Side-chain swaps in a minibinder against an Mce-associated membrane protein

The target was an Mce-associated membrane protein from Actinomycetes. Its binding site combined a helix, the exposed face of several neighbouring strands and an extended, proline-rich loop.

Target sequence: MRTWTSTSLVAALAALLCAGCSSPTPQATVPPPSGSTPATSPSPPPGSGLRLPSASPITPTAPAGTPSTVPPPPTAPTAATTDFRDPVAVTRAWMTQWCASDYRQPRNNNVERATVFATTAGKTADLQAGDSEASHRAVVEQKLSTRCDRITAEIIPEAPRGEGQVYVRATATRTLLAADVAFQTEPVLTTRAVLRQPDGRWLVDVHVEAG

The starting binder had 64 residues and five strands: ESYKKDVPLVIGNTKYIFKKYEDEDGDTLSLLKKINSTKKIYIVLKVKGDDITIFEVEEKDLFQ

Folding the sequences together gives this model.
């Protein structure tokens, strides 16, 4: 079994403003920079050379992501409707909550909504891997949301199994929205340990991250 | 300089490269690309007040 590390790594993309060696320039006292140069040398500093081409913006056929006159999809599973004796059913219910997000809701609301289907350790790990305050501010500023459908869950047959532990692969199709306008669709896949609790209920535990 | 670094943006549970710029009119341009995508395409969100305009832009056209 392999640990998945999404690379939180490292933004190699350069920070733009104030970055580095761009002094904005009080060096007006000295020639070349002669004030104007730092101002003009911004022939844009790296990363500030952004130019929008004359491409047309994406125009949605209909406002998306939300209110459709089409009947809503079937109701998402709740704790009351979920068979906690079935690790696949619990994982599907968990994925239904965890996969979707909405900029109008508090940070990490998806993890909070999934709490009833998760162990404490699983929730804690998801909060640590989830939306930071800085990321959430950007999500709010850009009005970003996701919707997920075609959710599946299946036990991984080749993975190790204990009497109270299985590994379940969950998948979905996720649509990304900005200001409720869909702009991208992508697959989502995650693998989780799912653990039977002393009371016999199965709960989604830590994320197994493929590196 | 916290947002000046390319801090990964988490949307739902997926990380994206995210970089924010301001144009000369003060409007915000935000670039998005899924981390580890091999495509040379960015989604660019232009924020003007409450309006967001969305562009799909090839990387080579963005930094000419």
């Amino acid at each position: 079994m392999r640990t998945w590390t999404s690379t939180s790594l490292v933004a190699a993309l350069a920070a733009l403003l104030c970055a580095g060696c761009s002094s904005p320039t009080p060096q007006a006292t000295v020639p070349p920079p002669s004030g104007s140069t730092p101002a003009t040398s911004p022939s844009p500093p790296p990363g500030s050379g952004l130019r929008l081409p004359s491409a047309s913006p994406i125009t949605p056929t209909a406002p998306a992501g939300t209110p459709s006159t089409v009947p809503p999809p079937p109701t998402a599973p709740t704790a009351a409707t979920t068979d906690f004796r079935d690790p696949v059913a619990v994982t599907r219910a968990w994925m239904t909550q965890w996969c979707a997000s909405d900029y109008r809701q508090p940070r990490n609301n998806n993890v909070e909504r999934a709490t009833v289907f998760a162990t404490t350790a699983g929730k804690t790990a998801d909060l640590q891997a989830g939306d930071s305050e800085a990321s959430h501010r950007a999500v709010v500023e850009q009005k970003l949301s996701t919707r997920c459908d075609r959710i599946t869950a299946e036990i991984i047959p080749e993975a190790p199994r204990g009497e109270g532990q299985v590994y379940v692969r969950a998948t979905a199709t996720r649509t990304l929205l900005a200001a409720d306008v869909a702009f991208q669709t992508e697959p989502v896949l995650t693998t989780r340990a799912v653990l039977r609790q002393p009371d016999g209920r199965w709960l989604v535990d830590v994320h197994v991250e493929a590196g | 300089e916290s947002y000046k670094k390319d801090v990964p943006l988490v949307i739902g549970n997926t990380k994206y490269i995210f970089k924010k710029y301001e144009d000369e009119d003060g409007d915000t341009l935000s670039l998005l690309k899924k981390i580890n995508s091999t495509k040379k395409i960015y989604i660019v969100l232009k924020v003007k007040g409450d309006d967001i305009t969305i562009f799909e832009v090839e990387e080579k056209d963005l930094f000419q």

All structures and effects described here came from computation, with designs compared by interface scores, and none was measured experimentally.

In the starting model, binder L9 and F18 lay against the target helix spanning S135 to Q142. Binder L32, I43 and I54 gathered around target F183, while binder Y16 and K34 made polar contacts with target E186. The binder's fifth strand and tail followed the target loop from L50 to I58. Each mutant was made from the best design at that point, called the template, and compared with it.

The first mutant, K4L, replaced a lysine in the binder's first strand that had no lasting contact with the target. It was inferior by the score, and the template was kept. The mutant could not be placed on the target with confidence, so contacts offered no explanation. The lysine may have mattered to the binder's own surface or fold.

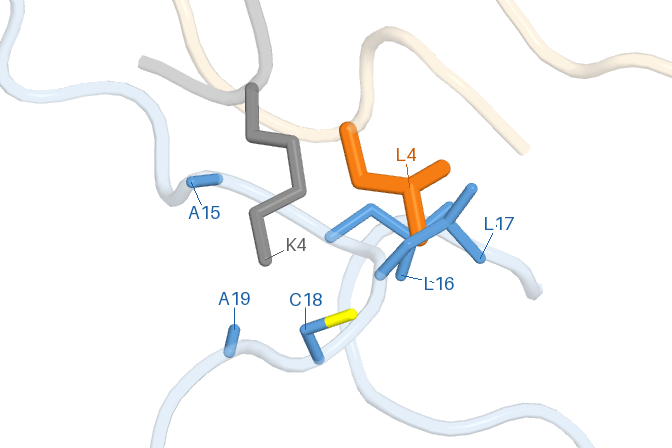
K4L is shown with the mutant laid onto the template's pose near target A15 to A19, with the old side chain gray, the new one orange and target residues blue. In every panel, a dashed line is a polar contact in that particular model; the discussion ignores those that don't recur across predictions.

The next mutant was E1M+P8I+N13G+K20E. In the template, binder E1 made no stable contact, P8 grazed target S135, N13 lay against target W98 and hydrogen-bonded to R174, and K20 formed a salt bridge with target E141. Predicted binding was improved, and this became the template.

The binder settled into a different pose, with M1 against target L50, I8 still grazing S135, G13 only brushing W98, and E20 near the like-charged E141. Binder K5 now paired with target E141, V7 met target S135, and the I11 backbone bonded to target R174. Some packing by binder L9 and I11 was lost, as was the bridge from K34 to target E186. The methionine's hydrophobic contact or a more flexible turn at the glycine could have helped, but no single swap could be credited.

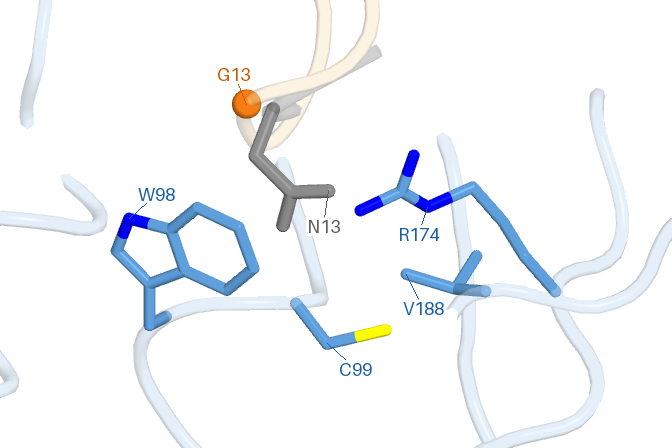
The N13G swap is shown with target W98, C99, R174 and V188.

K34R changed a third-strand lysine that by then only skimmed target E186 and P187. The mutant was predicted to bind more tightly and was carried forward. The arginine lay along E186, formed a salt bridge with it and hydrogen-bonded to the backbone of P187. Its longer reach and broad guanidinium group probably let it engage the carboxylate and the backbone together.

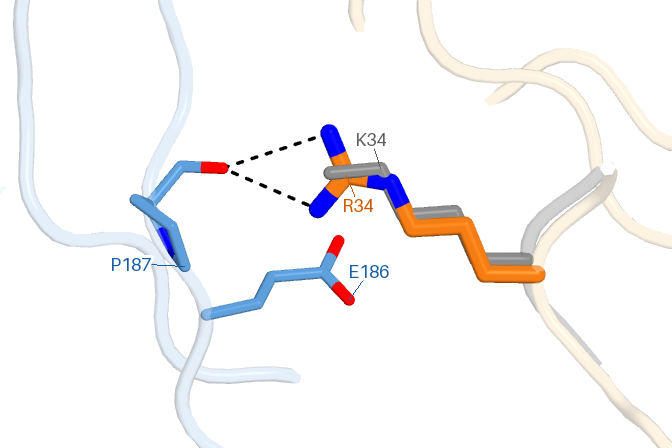
K34R is shown beside target E186 and P187.

E20K put lysine back in the second strand, where the binder's glutamate sat close to target E141. Predicted binding was essentially unchanged, and the template kept E20. The lysine did restore the salt bridge to E141. Such a pair may be worth little where water screens the charges, as it often does at the rim of an interface.

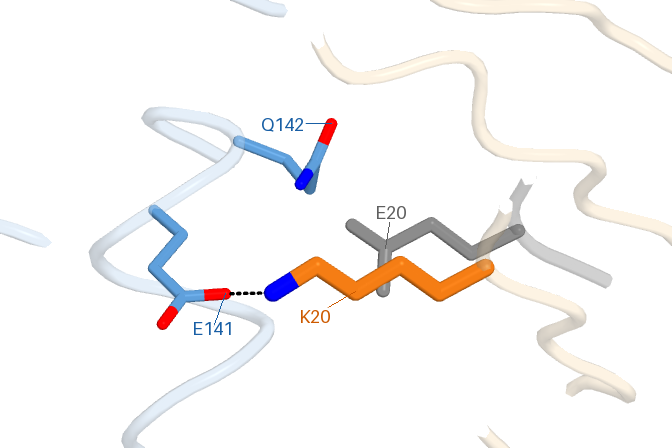
E20K is shown beside target E141 and Q142.

E56D shortened a fifth-strand glutamate that lightly touched target I58. Predicted affinity was far lower, and the swap was dropped. The aspartate had no persistent contact, and the binder moved: M1 and L31 came away from target L50, and binder L45 exchanged target Q142 for A178. Aspartate is a poor strand former, so it may have disturbed the strand that ran alongside the target loop.

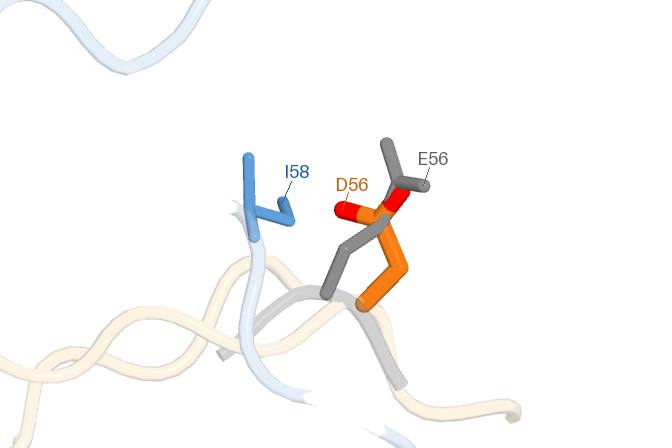
E56D is shown with target I58.

D6K+V10N+K19Y+R34K altered the first three strands. Binder D6 and K19 had no regular partners on the target, V10 rested on target G130 with a backbone hydrogen bond to S135, and R34 held target E186 and P187. The mutant was inferior by the score and was set aside.

Binder K6 and Y19 found no partners either, N10 bonded to the backbone of target A129, and K34 retained only the salt bridge. In the altered pose, binder M1 left target L50 and Y16 lost its packing against target E186. Undoing the favorable K34R swap probably contributed, although the other swaps may have shared the cost.

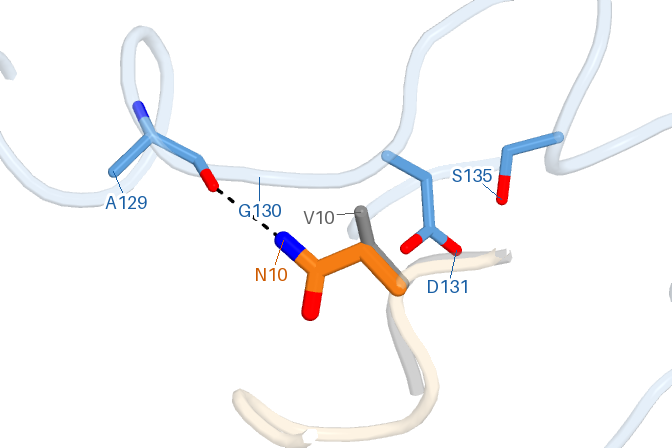
V10N is shown with target A129, G130, D131 and S135, with the old binder laid onto the new pose.

I43P placed proline in the fourth strand, where isoleucine had leaned on target F183. Predicted binding was reduced, and the template stood. The proline still reached F183 and added Q184, but the binder repositioned. Despite some new packing elsewhere, binder L45 and I52 lost target Q142, and binder L31 lost target L50. The cost seemed to lie in this wider rearrangement, since the local contact survived.

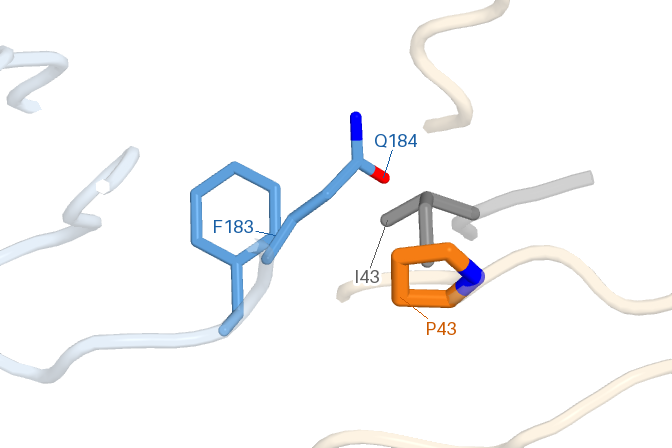
I43P is shown against target F183 and Q184.

F18L exchanged a second-strand phenylalanine that contacted A138 and Q142 on the target helix. The mutant was superior by the score and became the template. Leucine kept the contact with Q142 and gave up A138, so added contact did not explain the gain. A smaller hydrophobic side chain may simply have fitted more comfortably against the helix than the rigid ring.

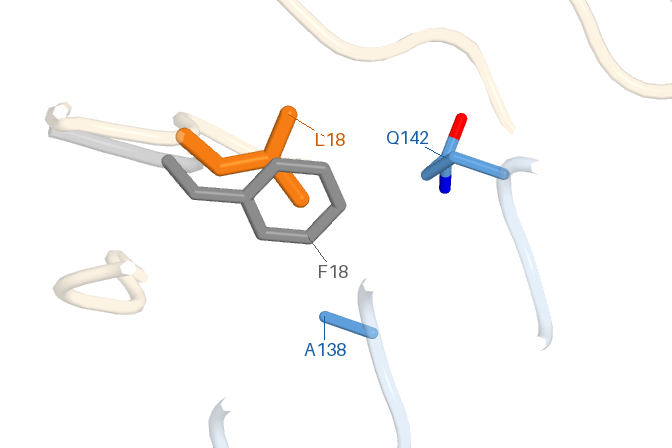
F18L is shown against target A138 and Q142.

Y16F+L32M+I54L+F63V changed residues across the interface. Binder Y16 had contacted target L176 and E186 and hydrogen-bonded to the latter, L32 had met target F183, and F63 had met target L50. Binder I54 had nestled among target I58, V181 and F183 while pairing its backbone with I58. The mutant was predicted to bind far more weakly and was not kept.

In a changed pose, binder F16 retained only L176, M32 stayed on F183, and V63 moved to target R51, where it made a backbone hydrogen bond. Binder L54 kept only F183 and lost its backbone pairing. Removal of the tyrosine hydroxyl and loss of the strand-favoring, beta-branched isoleucine were both plausible causes, but neither was tested alone.

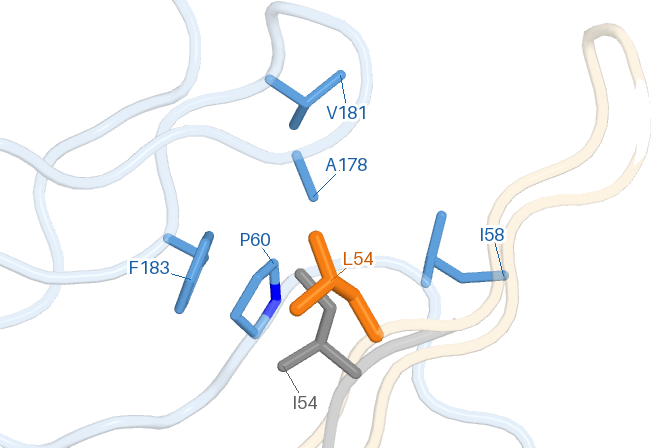
I54L is shown among target I58, P60, A178, V181 and F183.

R34L replaced the arginine that bridged to target E186 and bonded to the P187 backbone. Predicted affinity was much lower, so arginine stayed. The leucine made neither polar interaction and rested on target Q184, while binder I11 lost target V139. Together with the lysine comparison, this suggested that the position needed positive charge and long-reaching hydrogen-bond donors, for which hydrophobic contact was a poor substitute.

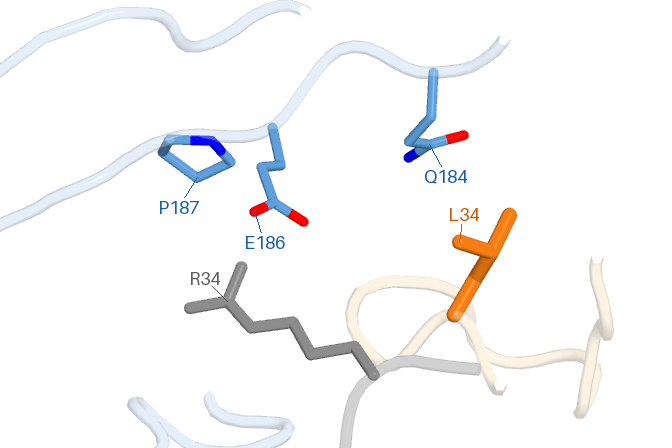
R34L is shown with target Q184, E186 and P187.

V44F enlarged a fourth-strand valine that had no consistent contact with the target. The mutant was far inferior by the score and was discarded. The phenylalanine did not engage the target either, yet the pose changed, breaking the salt bridge from binder R34 to target E186 and separating binder I52 from target Q142. The effect was presumably indirect, perhaps because the ring crowded the binder's own structure.

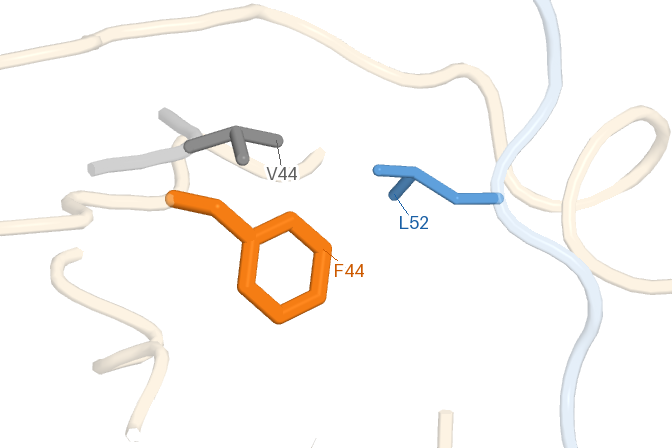
V44F is shown near target L52.

E56A removed the carboxylate from the fifth-strand glutamate, which still just brushed target I58. Predicted binding was about the same, and the template kept E56. Alanine made a similarly light contact with I58. The charge therefore appeared dispensable, and the earlier E56D result more likely reflected something particular to aspartate, such as its backbone preferences, than the loss of glutamate's reach.

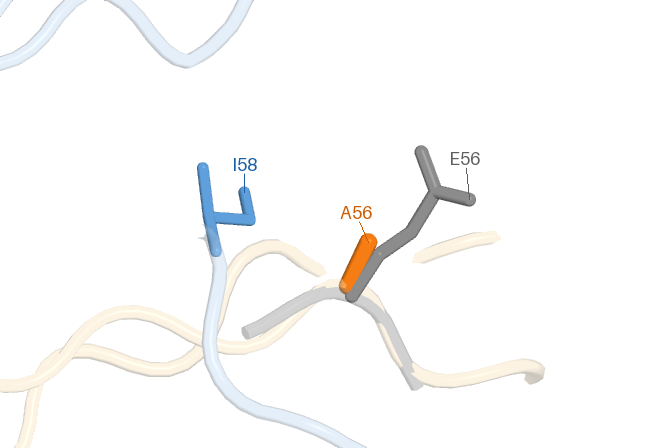
E56A is shown with target I58.

K19S replaced a second-strand lysine with no settled partner on the target. The mutant was level with the template by the score and was not adopted. Serine also stayed out of the interface. Binder F63 lost its contact with target L50 at no evident cost, suggesting that neither this contact nor the lysine contributed much.

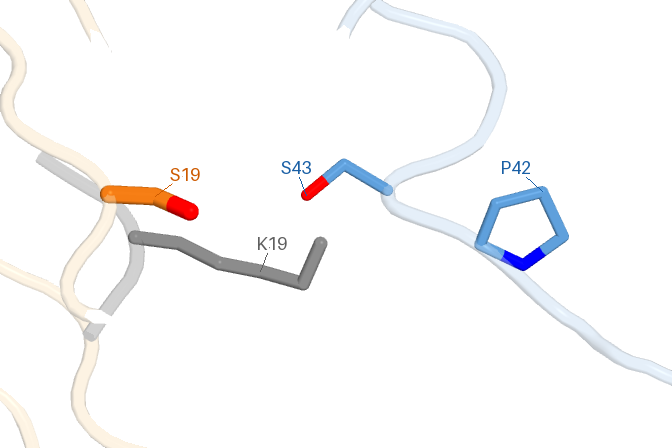
K19S is shown with target P42 and S43.

I43P was then made on the template containing L18, where the isoleucine again lay against target F183. Predicted binding was essentially unchanged, and I43 was retained. Proline maintained the F183 contact as the binder shifted. Binder M1, Y21 and V44 gained contacts with target L52, G49 and L50, respectively, while binder L62 lost its backbone pairing with target R51. This time the Q142 contacts survived, which may explain why the same swap was tolerated in one background and costly in another.

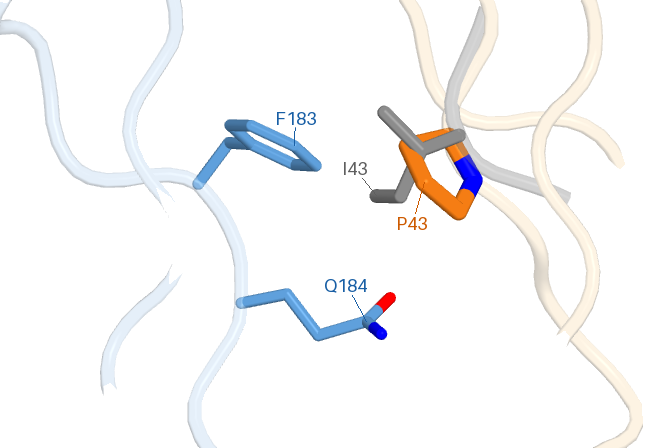
I43P is shown beside target F183 and Q184.

M1Q+Y16F+Y21V+R34I involved two patches of the site. Binder M1 and Y21 had both rested on target L50, while Y16 had engaged target L176 and E186, and R34 had held E186 and P187. Predicted binding was greatly reduced, and the template stood.

Binder Q1 made no lasting contact, V21 still reached L50, F16 kept only L176, and I34 merely grazed target Q184 and E186. The binder also moved, taking L18 and I52 off target Q142. Given R34L, losing the arginine could have been enough, although the shares of the individual swaps remained unknown.

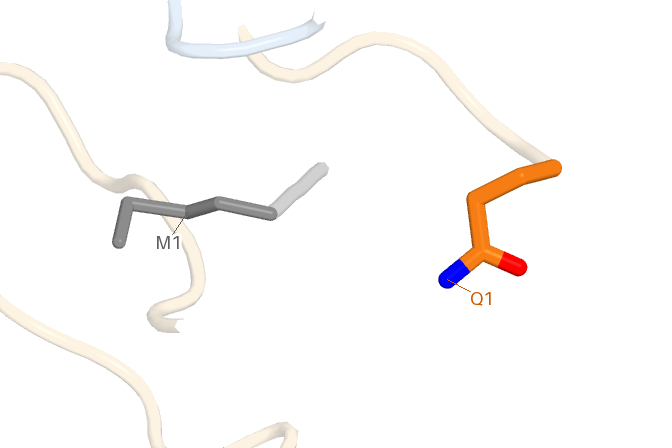
M1Q is shown with the old binder laid onto the new pose and no target residue close enough to be drawn.

G12I added a side chain in the turn between the first two strands, where the glycine backbone hydrogen-bonded to target R174. The mutant was predicted to bind more weakly and was not carried forward. Isoleucine preserved that bond and reached target W98, C99 and N110. However, the binder was displaced, with I11 leaving target V139 and both L18 and L45 leaving target Q142. Making room for the side chain probably cost more along the helix than it gained at the turn.

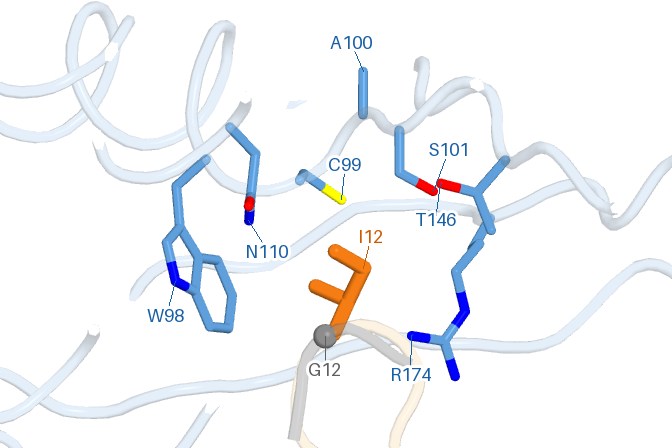
G12I is shown with target W98, C99, S101, N110 and R174, with the old binder laid onto the new pose.

The best design overall was the template established by F18L, which differed from the start by E1M+P8I+N13G+F18L+K20E+K34R. It was far superior to the starting binder by the score, and its interface was predicted with confidence.

Final sequence: MSYKKDVILVIGGTKYILKEYEDEDGDTLSLLKRINSTKKIYIVLKVKGDDITIFEVEEKDLFQ

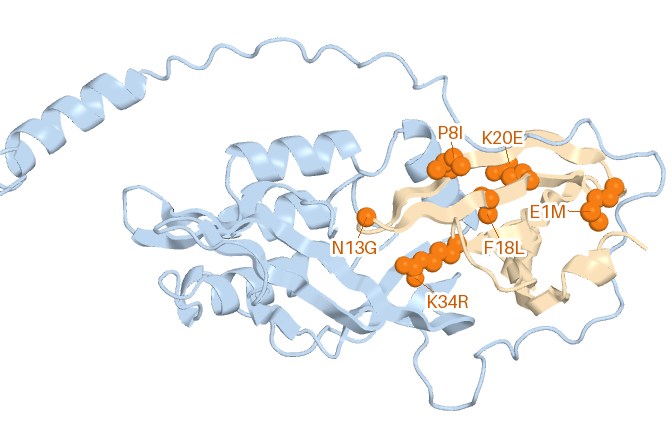
The whole final complex is shown with the target pale blue, the binder pale orange and the side chains that differ from the start as orange spheres.

Taken together, the predictions favored arginine at binder position 34, reaching target E186 and the P187 backbone, and leucine over phenylalanine at position 18, against target Q142. Both preferences rested on single swaps. Less direct evidence supported binder Y16, with its hydroxyl on target E186, and binder I54, paired with target I58 and joining L32 and I43 in a hydrophobic cluster around target F183. The best model also placed nonpolar binder L45 and I52 against target Q142, covered target L50 with binder M1, Y21 and L62, and held target R174 with a compact turn containing G12.

The predictions were largely indifferent to charge reversal at binder position 20, serine at 19 and alanine at 56. They disfavored an aliphatic residue at 34, aspartate at 56, added bulk at 12 or 44 and leucine at 4, while proline at 43 was at best neutral. Above all, they favored side chains that left the binder seated against both Q142 and E186 of the target, since new contacts elsewhere generally failed to make up for loosening those.